# Stepwise changes to a minibinder against a DUF971 domain-containing protein

The target is a DUF971 domain-containing protein from Planctomycetota.

Target sequence: MVQPTELKLVDPSRLRIAWSDGEIREYSIHELRDRCPCATCRERRTAPPPPPTELPVLSPAETQPLRIVAMEPTGRYAYHIRFSDGHDTGIYTLDLLRELGSLPSEGAQ

Starting binder: GSEEVIKDMKKFAGDPEKAKKFVKKMEELKKTPISDEELEDKVLKLLIKLNQDIHSTEATKYFFEQASKFVDEVKEERKNS

A model of the two together, with the target as the first chain:
């Protein structure tokens, strides 16, 4: 089973995971938050969009840069990620983490 | 042991029939002559499928932790046989 070998916040907005098969993926913190797999977020992604005249009201936490405040293994198959906006319900499977993110940019040729 | 882990999983499922099916498949995998790596891959796939029906972060965390414990115990039993 392909597993993470290193997890690193390369800056406050990006997570890097090195994998046992040699792949490296980078994740924006916003992507991880937008794709949170918890039941509330899954339901939100399948719900009809709100009416166009509705304006969002941001909490004080939502006006700050989004960050990961904790990332802990949940057994050997997932990680629990907590975010600076107070969201702490996400259990991210290794399969999901391999699906998300992107390969790091290559340097100049 | 693995029997206690299985009993606890049945308690935490929101759908008792799906939890029973999940536990039955794990018991079948324990008896199947597959490699440790293949056991882990199959358990992860079962967990992902079960988690589609879980609506609680605490339940999700519980199942992922207990399934990992189950796999660890199966691997340990294989070493001691």
């Amino acid at each position: 089973m392909v597993q993470p070998t290193e997890l690193k916040l390369v800056d406050p907005s990006r997570l890097r995971i090195a994998w046992s098969d040699g792949e490296i993926r980078e994740y924006s913190i916003h992507e991880l938050r937008d794709r949170c797999p918890c039941a509330t977020c899954r339901e939100r992604r399948t719900a009809p969009p709100p009416p166009p005249t509705e304006l969002p009201v941001l909490s004080p936490a939502e006006t700050q840069p989004l960050r990961i405040v904790a990332m802990e293994p949940t057994g050997r198959y997932a990680y629990h990620i907590r975010f600076s906006d107070g969201h702490d319900t996400g259990i991210y499977t290794l399969d999901l983490l391999r699906e998300l993110g992107s390969l790091p940019s290559e340097g100049a040729q | 042991g693995s029997e206690e882990v299985i009993k606890d999983m049945k308690k935490f499922a929101g759908d008792p029939e799906k939890a029973k099916k999940f536990v039955k498949k794990m018991e079948e995998l324990k008896k199947t002559p597959i490699s440790d790596e293949e056991l882990e891959d199959k358990v992860l796939k079962l967990l992902i499928k079960l988690n589609q029906d879980i609506h609680s972060t605490e339940a999700t965390k519980y199942f992922f932790e207990q399934a990992s414990k189950f796999v660890d115990e199966v691997k340990e039993e294989r070493k001691n046989s």

All structures are computer models, and the binding effects are predicted from them, not measured.

## 1. Position 68

The first mutant changes S to I at position 68, in the binder's fourth helix. S68 rests against target G75 and R76 and hydrogen-bonds to the R76 backbone.

The change is predicted to make binding far worse, and the starting design remains the current lead. No reliable bound arrangement emerges. Isoleucine cannot form serine's side-chain hydrogen bond and is probably too bulky so near the target's backbone.

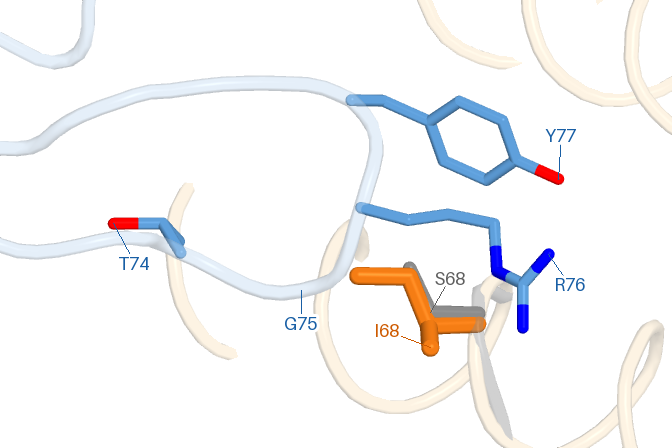
S to I at position 68, overlaid on the earlier pose by target G75 and R76, with the old side chain gray, the new one orange and target residues blue. The close-ups each come from a single predicted structure, whose polar contacts are dashed; a bond that most other predictions lack is treated as absent in the text.

## 2. Position 65

This mutant changes E to K at position 65, also in helix 4, where E65 leans on target T74.

The charge reversal renders the binder neither more nor less potent in the prediction and is not kept. K65 touches T74 too, suggesting that this contact depends little on charge.

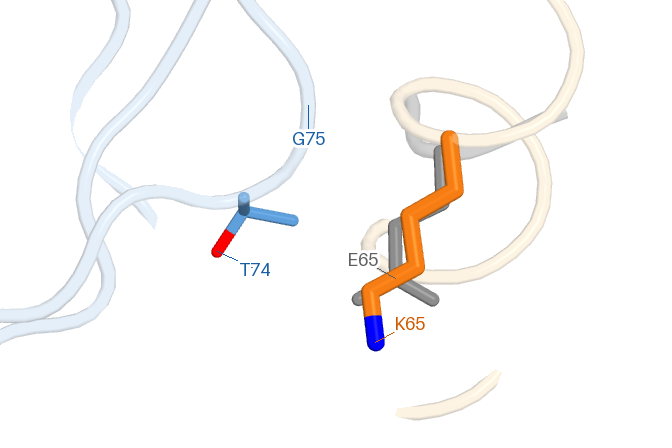
E to K at position 65, beside target T74 and G75.

## 3. Position 64

The change is F to W at position 64. From helix 4, F64 contacts target T74, Y77, A78 and T93.

This variant's predicted binding is far weaker than that of the current lead, and it is dropped. The model cannot place it with confidence. A site that surrounds a phenyl ring may have no room for the larger indole.

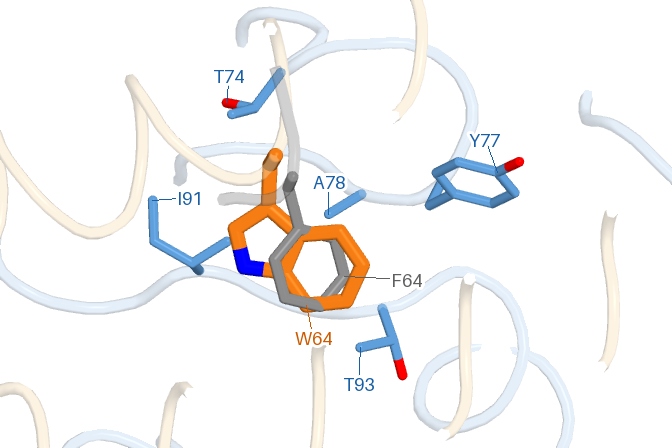
F to W at position 64, among target T74, Y77, A78, I91 and T93.

## 4. Positions 5 and 51

This mutant combines V to I at position 5 with N to Q at position 51. V5, in helix 1, has no lasting target contact, while N51, in helix 3, only grazes target R42.

The pair is predicted to make the binder bind better, and this mutant becomes the current lead. Q51 hydrogen-bonds to the backbone of target I91 and, through its own backbone, to target R42. Binder Q52 and H55 gain hydrogen bonds to target R42 and E43, respectively, and binder F64 reaches target I91. Glutamine's extra reach is the likelier cause, since I5 stays off the interface, but neither change is tested alone.

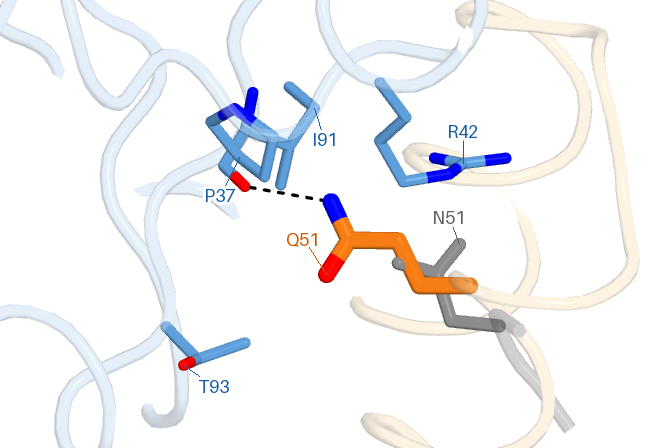
N to Q at position 51, near target P37, R42, I91 and T93.

## 5. Position 68

Here the change is S to M at position 68. In the current lead, S68 touches target G75 and Y77 and still bonds to the backbone of target R76.

Methionine renders the binder far less potent in the prediction and is discarded. No dependable complex is found. A flexible side chain thus fares as poorly as a branched one, suggesting a need for small size, a hydroxyl, or both.

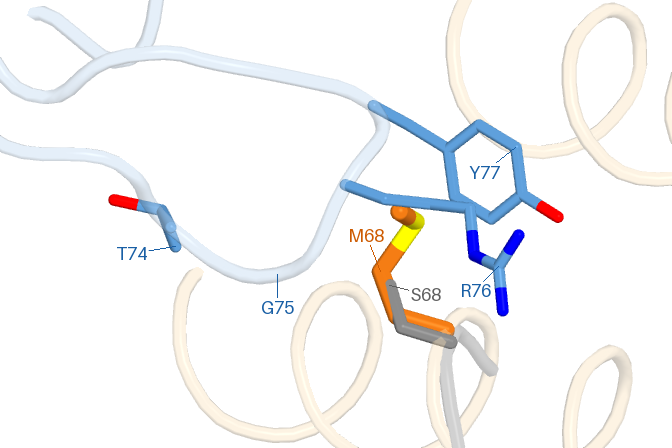
S to M at position 68, overlaid on the earlier pose by target G75, R76 and Y77.

## 6. Positions 51 and 64

The changes are Q to L at position 51 and F to Y at position 64. Q51 bonds to target R42 and I91, and F64 lies against target Y77, A78, I91 and T93.

The computed binding of this variant is far weaker, so the current lead stands. Its placement on the target is uncertain. Leucine lacks the amide that bonds to I91, and tyrosine may push a hydroxyl into a tight site. Either could be responsible.

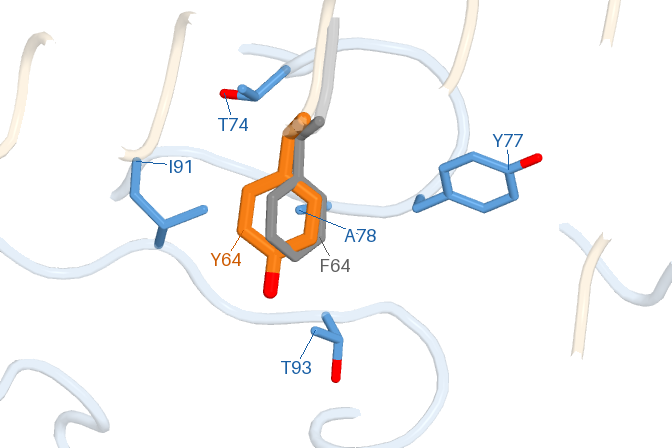
F to Y at position 64, among target Y77, A78, I91 and T93.

## 7. Position 40

This mutant changes E to D at position 40, in helix 3. E40 touches target M1 and forms a salt bridge with target R76.

The change is expected to make binding better and is carried forward. D40 retains both interactions and adds packing and a hydrogen bond with target Y77. Binder S68 and V71 settle against target R76, and binder E37 against target M1, although binder H55 loses its hydrogen bond. The shorter acid appears to position its carboxylate to serve R76 and Y77 at once.

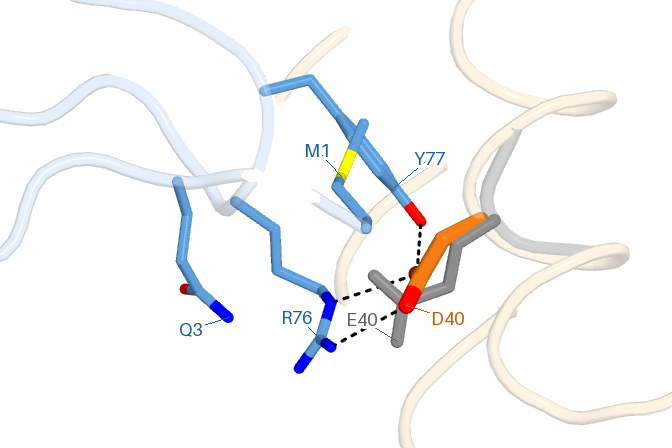
E to D at position 40, beside target M1, R76 and Y77.

## 8. Position 11

The change is K to E at position 11, a helix 1 site with no persistent target contact.

It leaves the binder's predicted potency about the same and is not adopted. E11 also stays clear of the target, which probably explains the tolerance. Binder V71 slips off target R76 without evident cost.

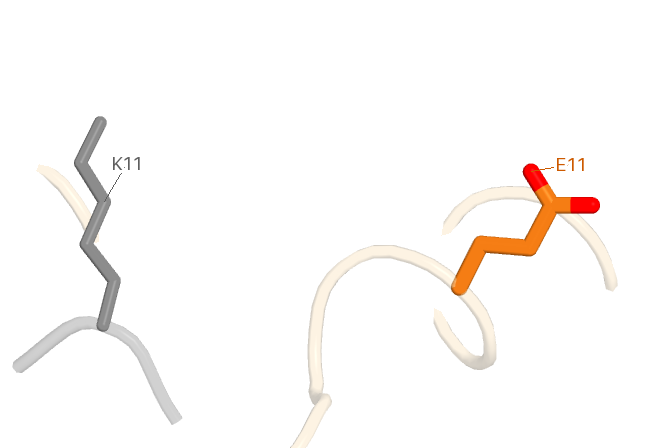
K to E at position 11, with the old binder overlaid on the new pose and no target residue close enough to draw.

## 9. Positions 61 and 65

Two helix 4 changes come together: K to E at position 61 and E to I at position 65. Both original residues touch target T74, and K61 also touches target I91.

Modelled binding is on par with the current lead, which is retained. The new residues preserve that packing, and E61 adds a hydrogen bond to target H80, while binder V71 leaves target R76. An extra hydrogen bond need not bring a net gain, perhaps because water competes for it.

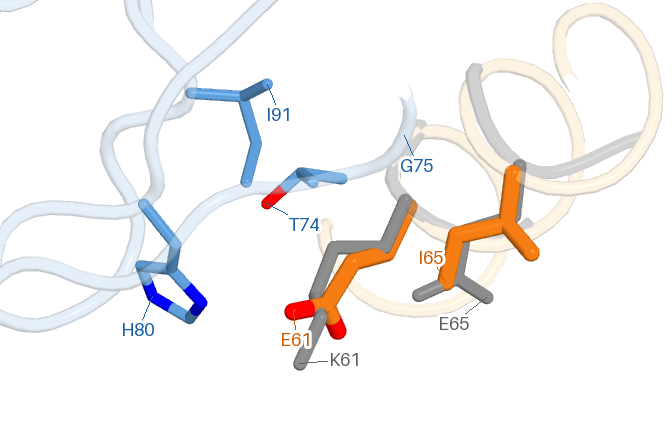
K to E at position 61 and E to I at position 65, near target T74, H80 and I91.

## 10. Positions 37 and 71

This mutant has E to D at position 37, in helix 3, and V to A at position 71, in helix 4. E37 lies against target M1 and bonds to its backbone, and V71 contacts target R76.

The pair is predicted to make no real difference to binding and is left behind. D37 keeps the hydrogen bond but not the packing, and A71 merely brushes target Y77. The lost contacts seem to contribute little.

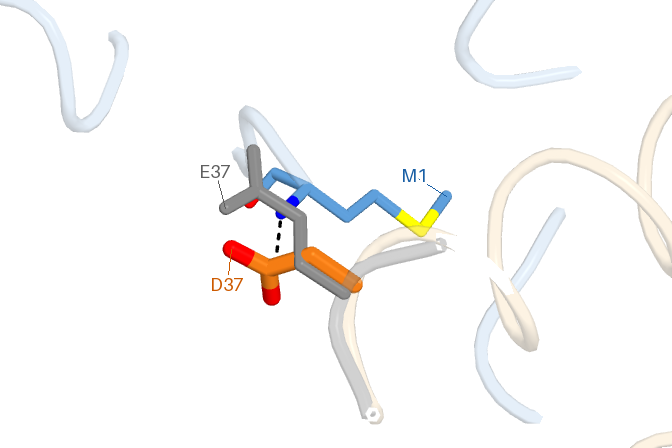
E to D at position 37, beside target M1.

## 11. Positions 44 and 54

The changes are L to Y at position 44 and I to P at position 54. L44, in helix 3, contacts target M1, Y77 and T93. I54, in the following loop, bonds through its backbone to target R42.

Together they lower the binder's predicted potency and are not kept. Y44 gains hydrogen bonds to target D95 but leaves T93, and P54 loses the R42 bond. Binder E37 and D40 no longer pack against target M1, nor binder K61 against target I91. Tyrosine may disturb the fit, or proline may distort the loop; this mutant cannot distinguish the two.

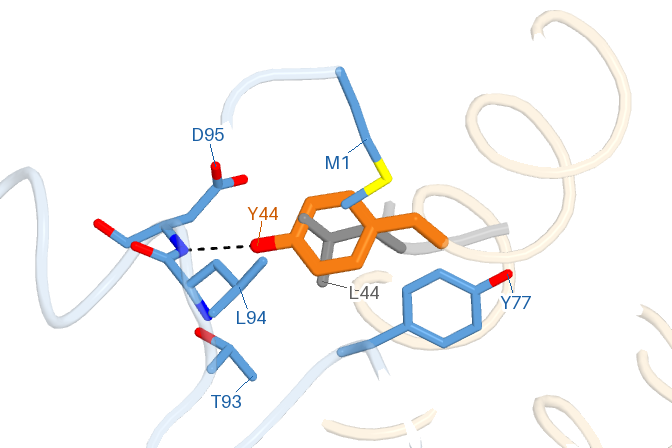
L to Y at position 44, near target M1, Y77, T93 and D95.

## 12. Position 53

The change is D to E at position 53, at the end of helix 3, where D53 makes no regular contact with the target.

This variant's predicted binding matches that of the current lead, so D53 stays. E53 likewise finds no partner, and little effect is expected from lengthening a side chain that keeps its charge and stays off the interface.

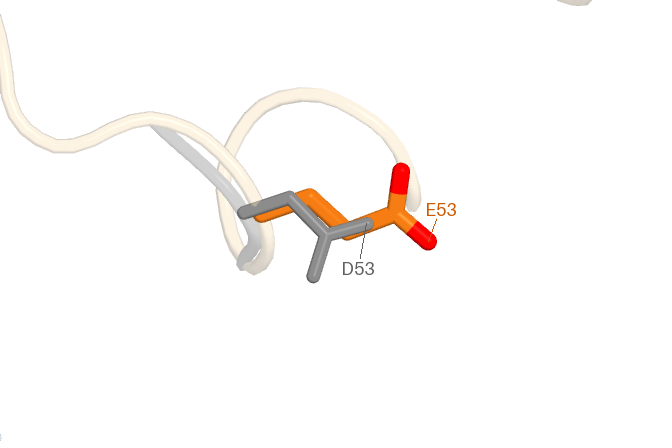
D to E at position 53, with no target residue close enough to draw.

## 13. Positions 40 and 48

This mutant pairs D to T at position 40 with I to V at position 48, both in helix 3. D40 engages target M1, R76 and Y77, while I48 contacts target T93 and D95.

The changes are predicted to make binding worse and are discarded. T40 keeps only packing against Y77, and V48 hardly reaches T93. Binder V43 and L44 also lose contacts, and binder D41 approaches the similarly charged target D95. The missing salt bridge and the thinner packing could both contribute.

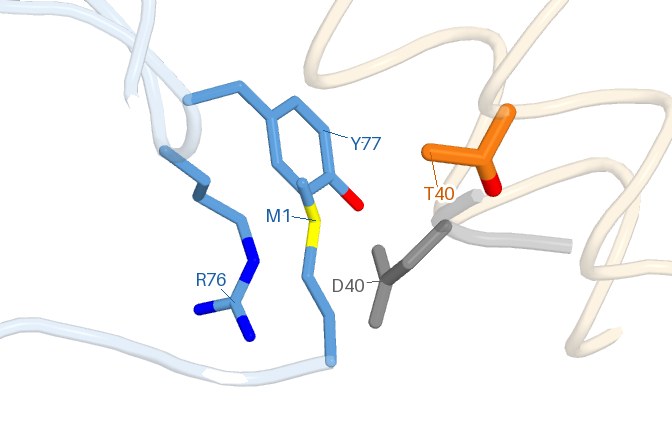
D to T at position 40, beside target M1, R76 and Y77.

## 14. Position 24

The change is K to E at position 24, in helix 2, which does not steadily contact the target at this site.

The binder comes out neither more nor less potent in the model, and the current lead is unchanged. E24 remains away from the interface, so its charge probably matters little. The contact between binder V71 and target R76 again lapses.

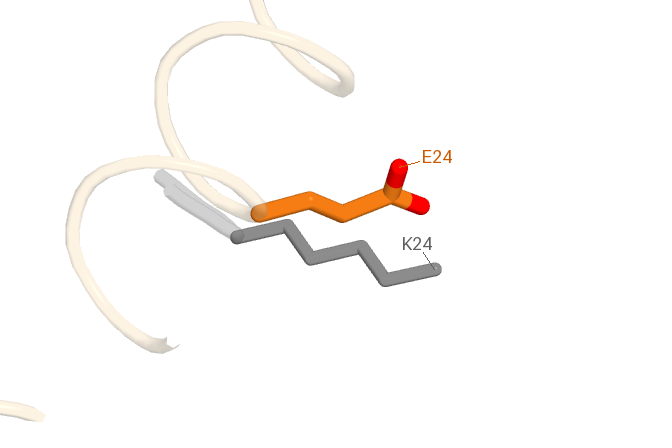
K to E at position 24, with no target residue close enough to draw.

## 15. Position 57

This mutant changes T to F at position 57, early in helix 4. T57 touches target T89 and I91 and hydrogen-bonds to the T89 backbone.

Its predicted binding is stronger, making it the new current lead. F57 gives up the hydrogen bond but spreads across target H80, T89 and I91, while binder K61 loses contact with I91. The surface covered by the aromatic ring probably outweighs the lost polar interaction.

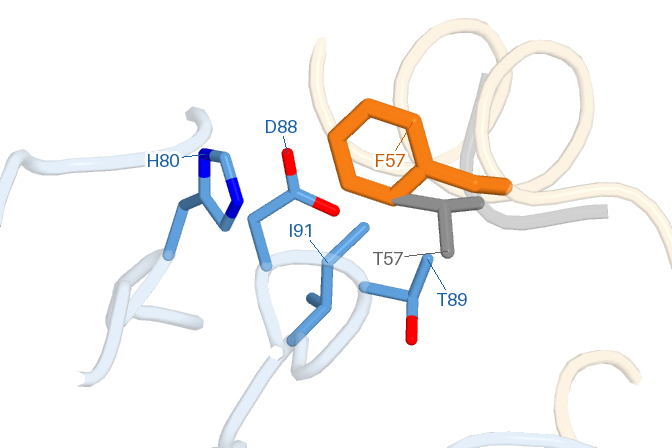
T to F at position 57, near target H80, T89 and I91.

## 16. Positions 40 and 71

The changes are D to M at position 40 and V to I at position 71. D40 makes polar interactions with target R76 and Y77, and V71 now only skims Y77.

The pair makes the binder bind worse in the prediction and is not carried forward. M40 contacts target M1 and Y77 without a salt bridge or hydrogen bond. I71 meets Y77, but binder V43 and L47 come away from it. As in mutant 13, losing the acid is a plausible cause, though a second change accompanies it.

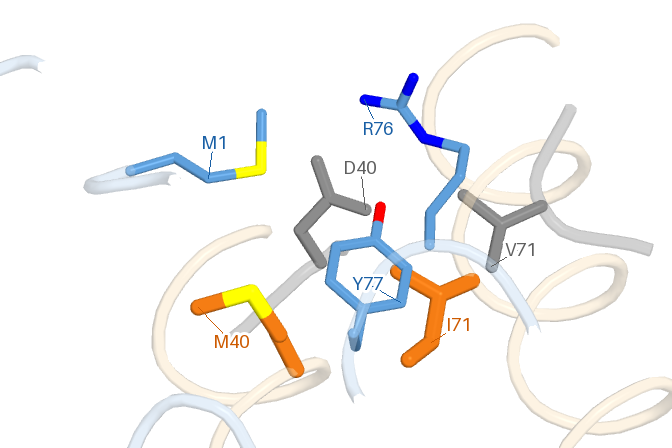
D to M at position 40 and V to I at position 71, near target M1, R76 and Y77.

## 17. Positions 47 and 64

This mutant combines L to M at position 47, in helix 3, with F to I at position 64. Both original residues contact target Y77, and F64 also covers target A78, I91 and T93.

The predicted potency falls sharply, and the current lead stands. M47 still touches Y77, but I64 reaches only target T74 and A78. Isoleucine probably underfills the space occupied by the ring, although an effect of M47 cannot be excluded.

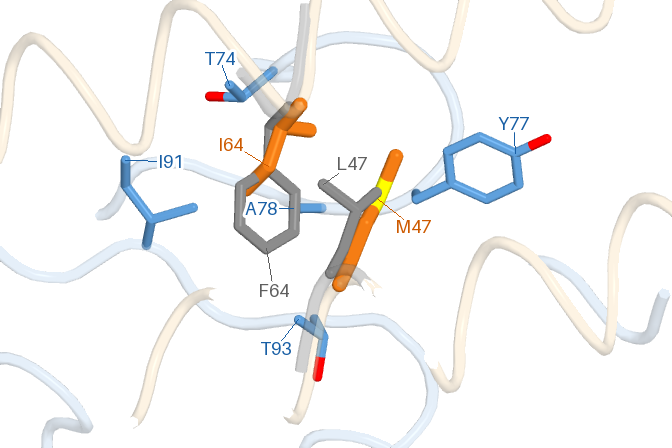
F to I at position 64 and L to M at position 47, among target T74, Y77, A78, I91 and T93.

## 18. Position 40

The change is D to W at position 40, replacing the acid that touches target M1, pairs with target R76 and bonds to target Y77.

This variant's computed binding is far weaker than that of the current lead, and it is dropped. W40 contacts M1 and Y77 and bonds to Y77 through its backbone, but the salt bridge is gone. A few new contacts elsewhere do not compensate. This single change supports a need for the acid, with tryptophan's bulk possibly adding to the penalty.

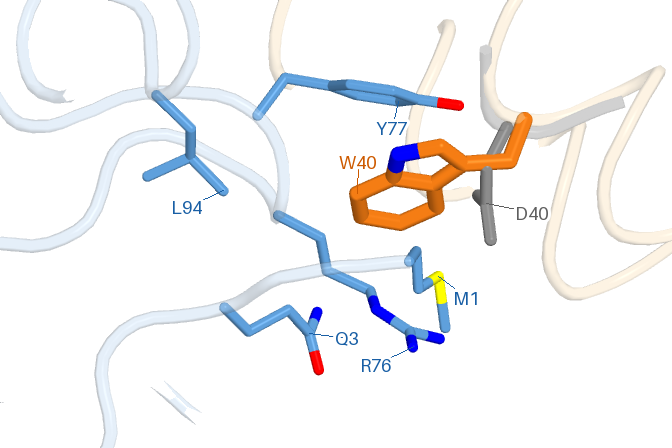
D to W at position 40, beside target M1, R76 and Y77.

## The final design and what the target favors

Mutant 15 is the best design, with a confidently modelled interface and far better predicted binding than the start. It carries V to I at position 5, E to D at position 40, N to Q at position 51 and T to F at position 57.

Final binder: GSEEIIKDMKKFAGDPEKAKKFVKKMEELKKTPISDEELDDKVLKLLIKLQQDIHSFEATKYFFEQASKFVDEVKEERKNS

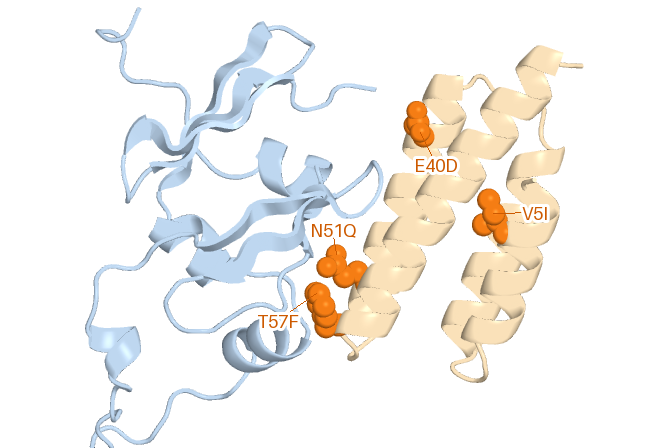
The final complex, with the target pale blue, the binder pale orange and side chains that differ from the start shown as orange spheres.

The predictions favor a nonpolar core supplied by binder helices 3 and 4. Phenylalanine at position 64 fits against target Y77, A78, I91 and T93, and another at position 57 covers target H80, T89 and I91. Binder V43, L44 and L47 gather around target Y77, and binder I48 meets target T93, though none of these is tested alone.

Around this core, the predictions favor well-placed polar groups: aspartate at position 40 for target R76 and Y77, serine at position 68 for the R76 backbone, and probably glutamine at position 51 for the I91 backbone. Binder positions 11, 24 and 53 tolerate the changes tried, as do the contact positions 37, 61, 65 and 71 in mutants 2, 9 and 10.

The changes to avoid, according to the predictions, are bulky nonpolar residues at position 68, loss of the acid at position 40, and replacement of F64, where every mutant tried fares far worse.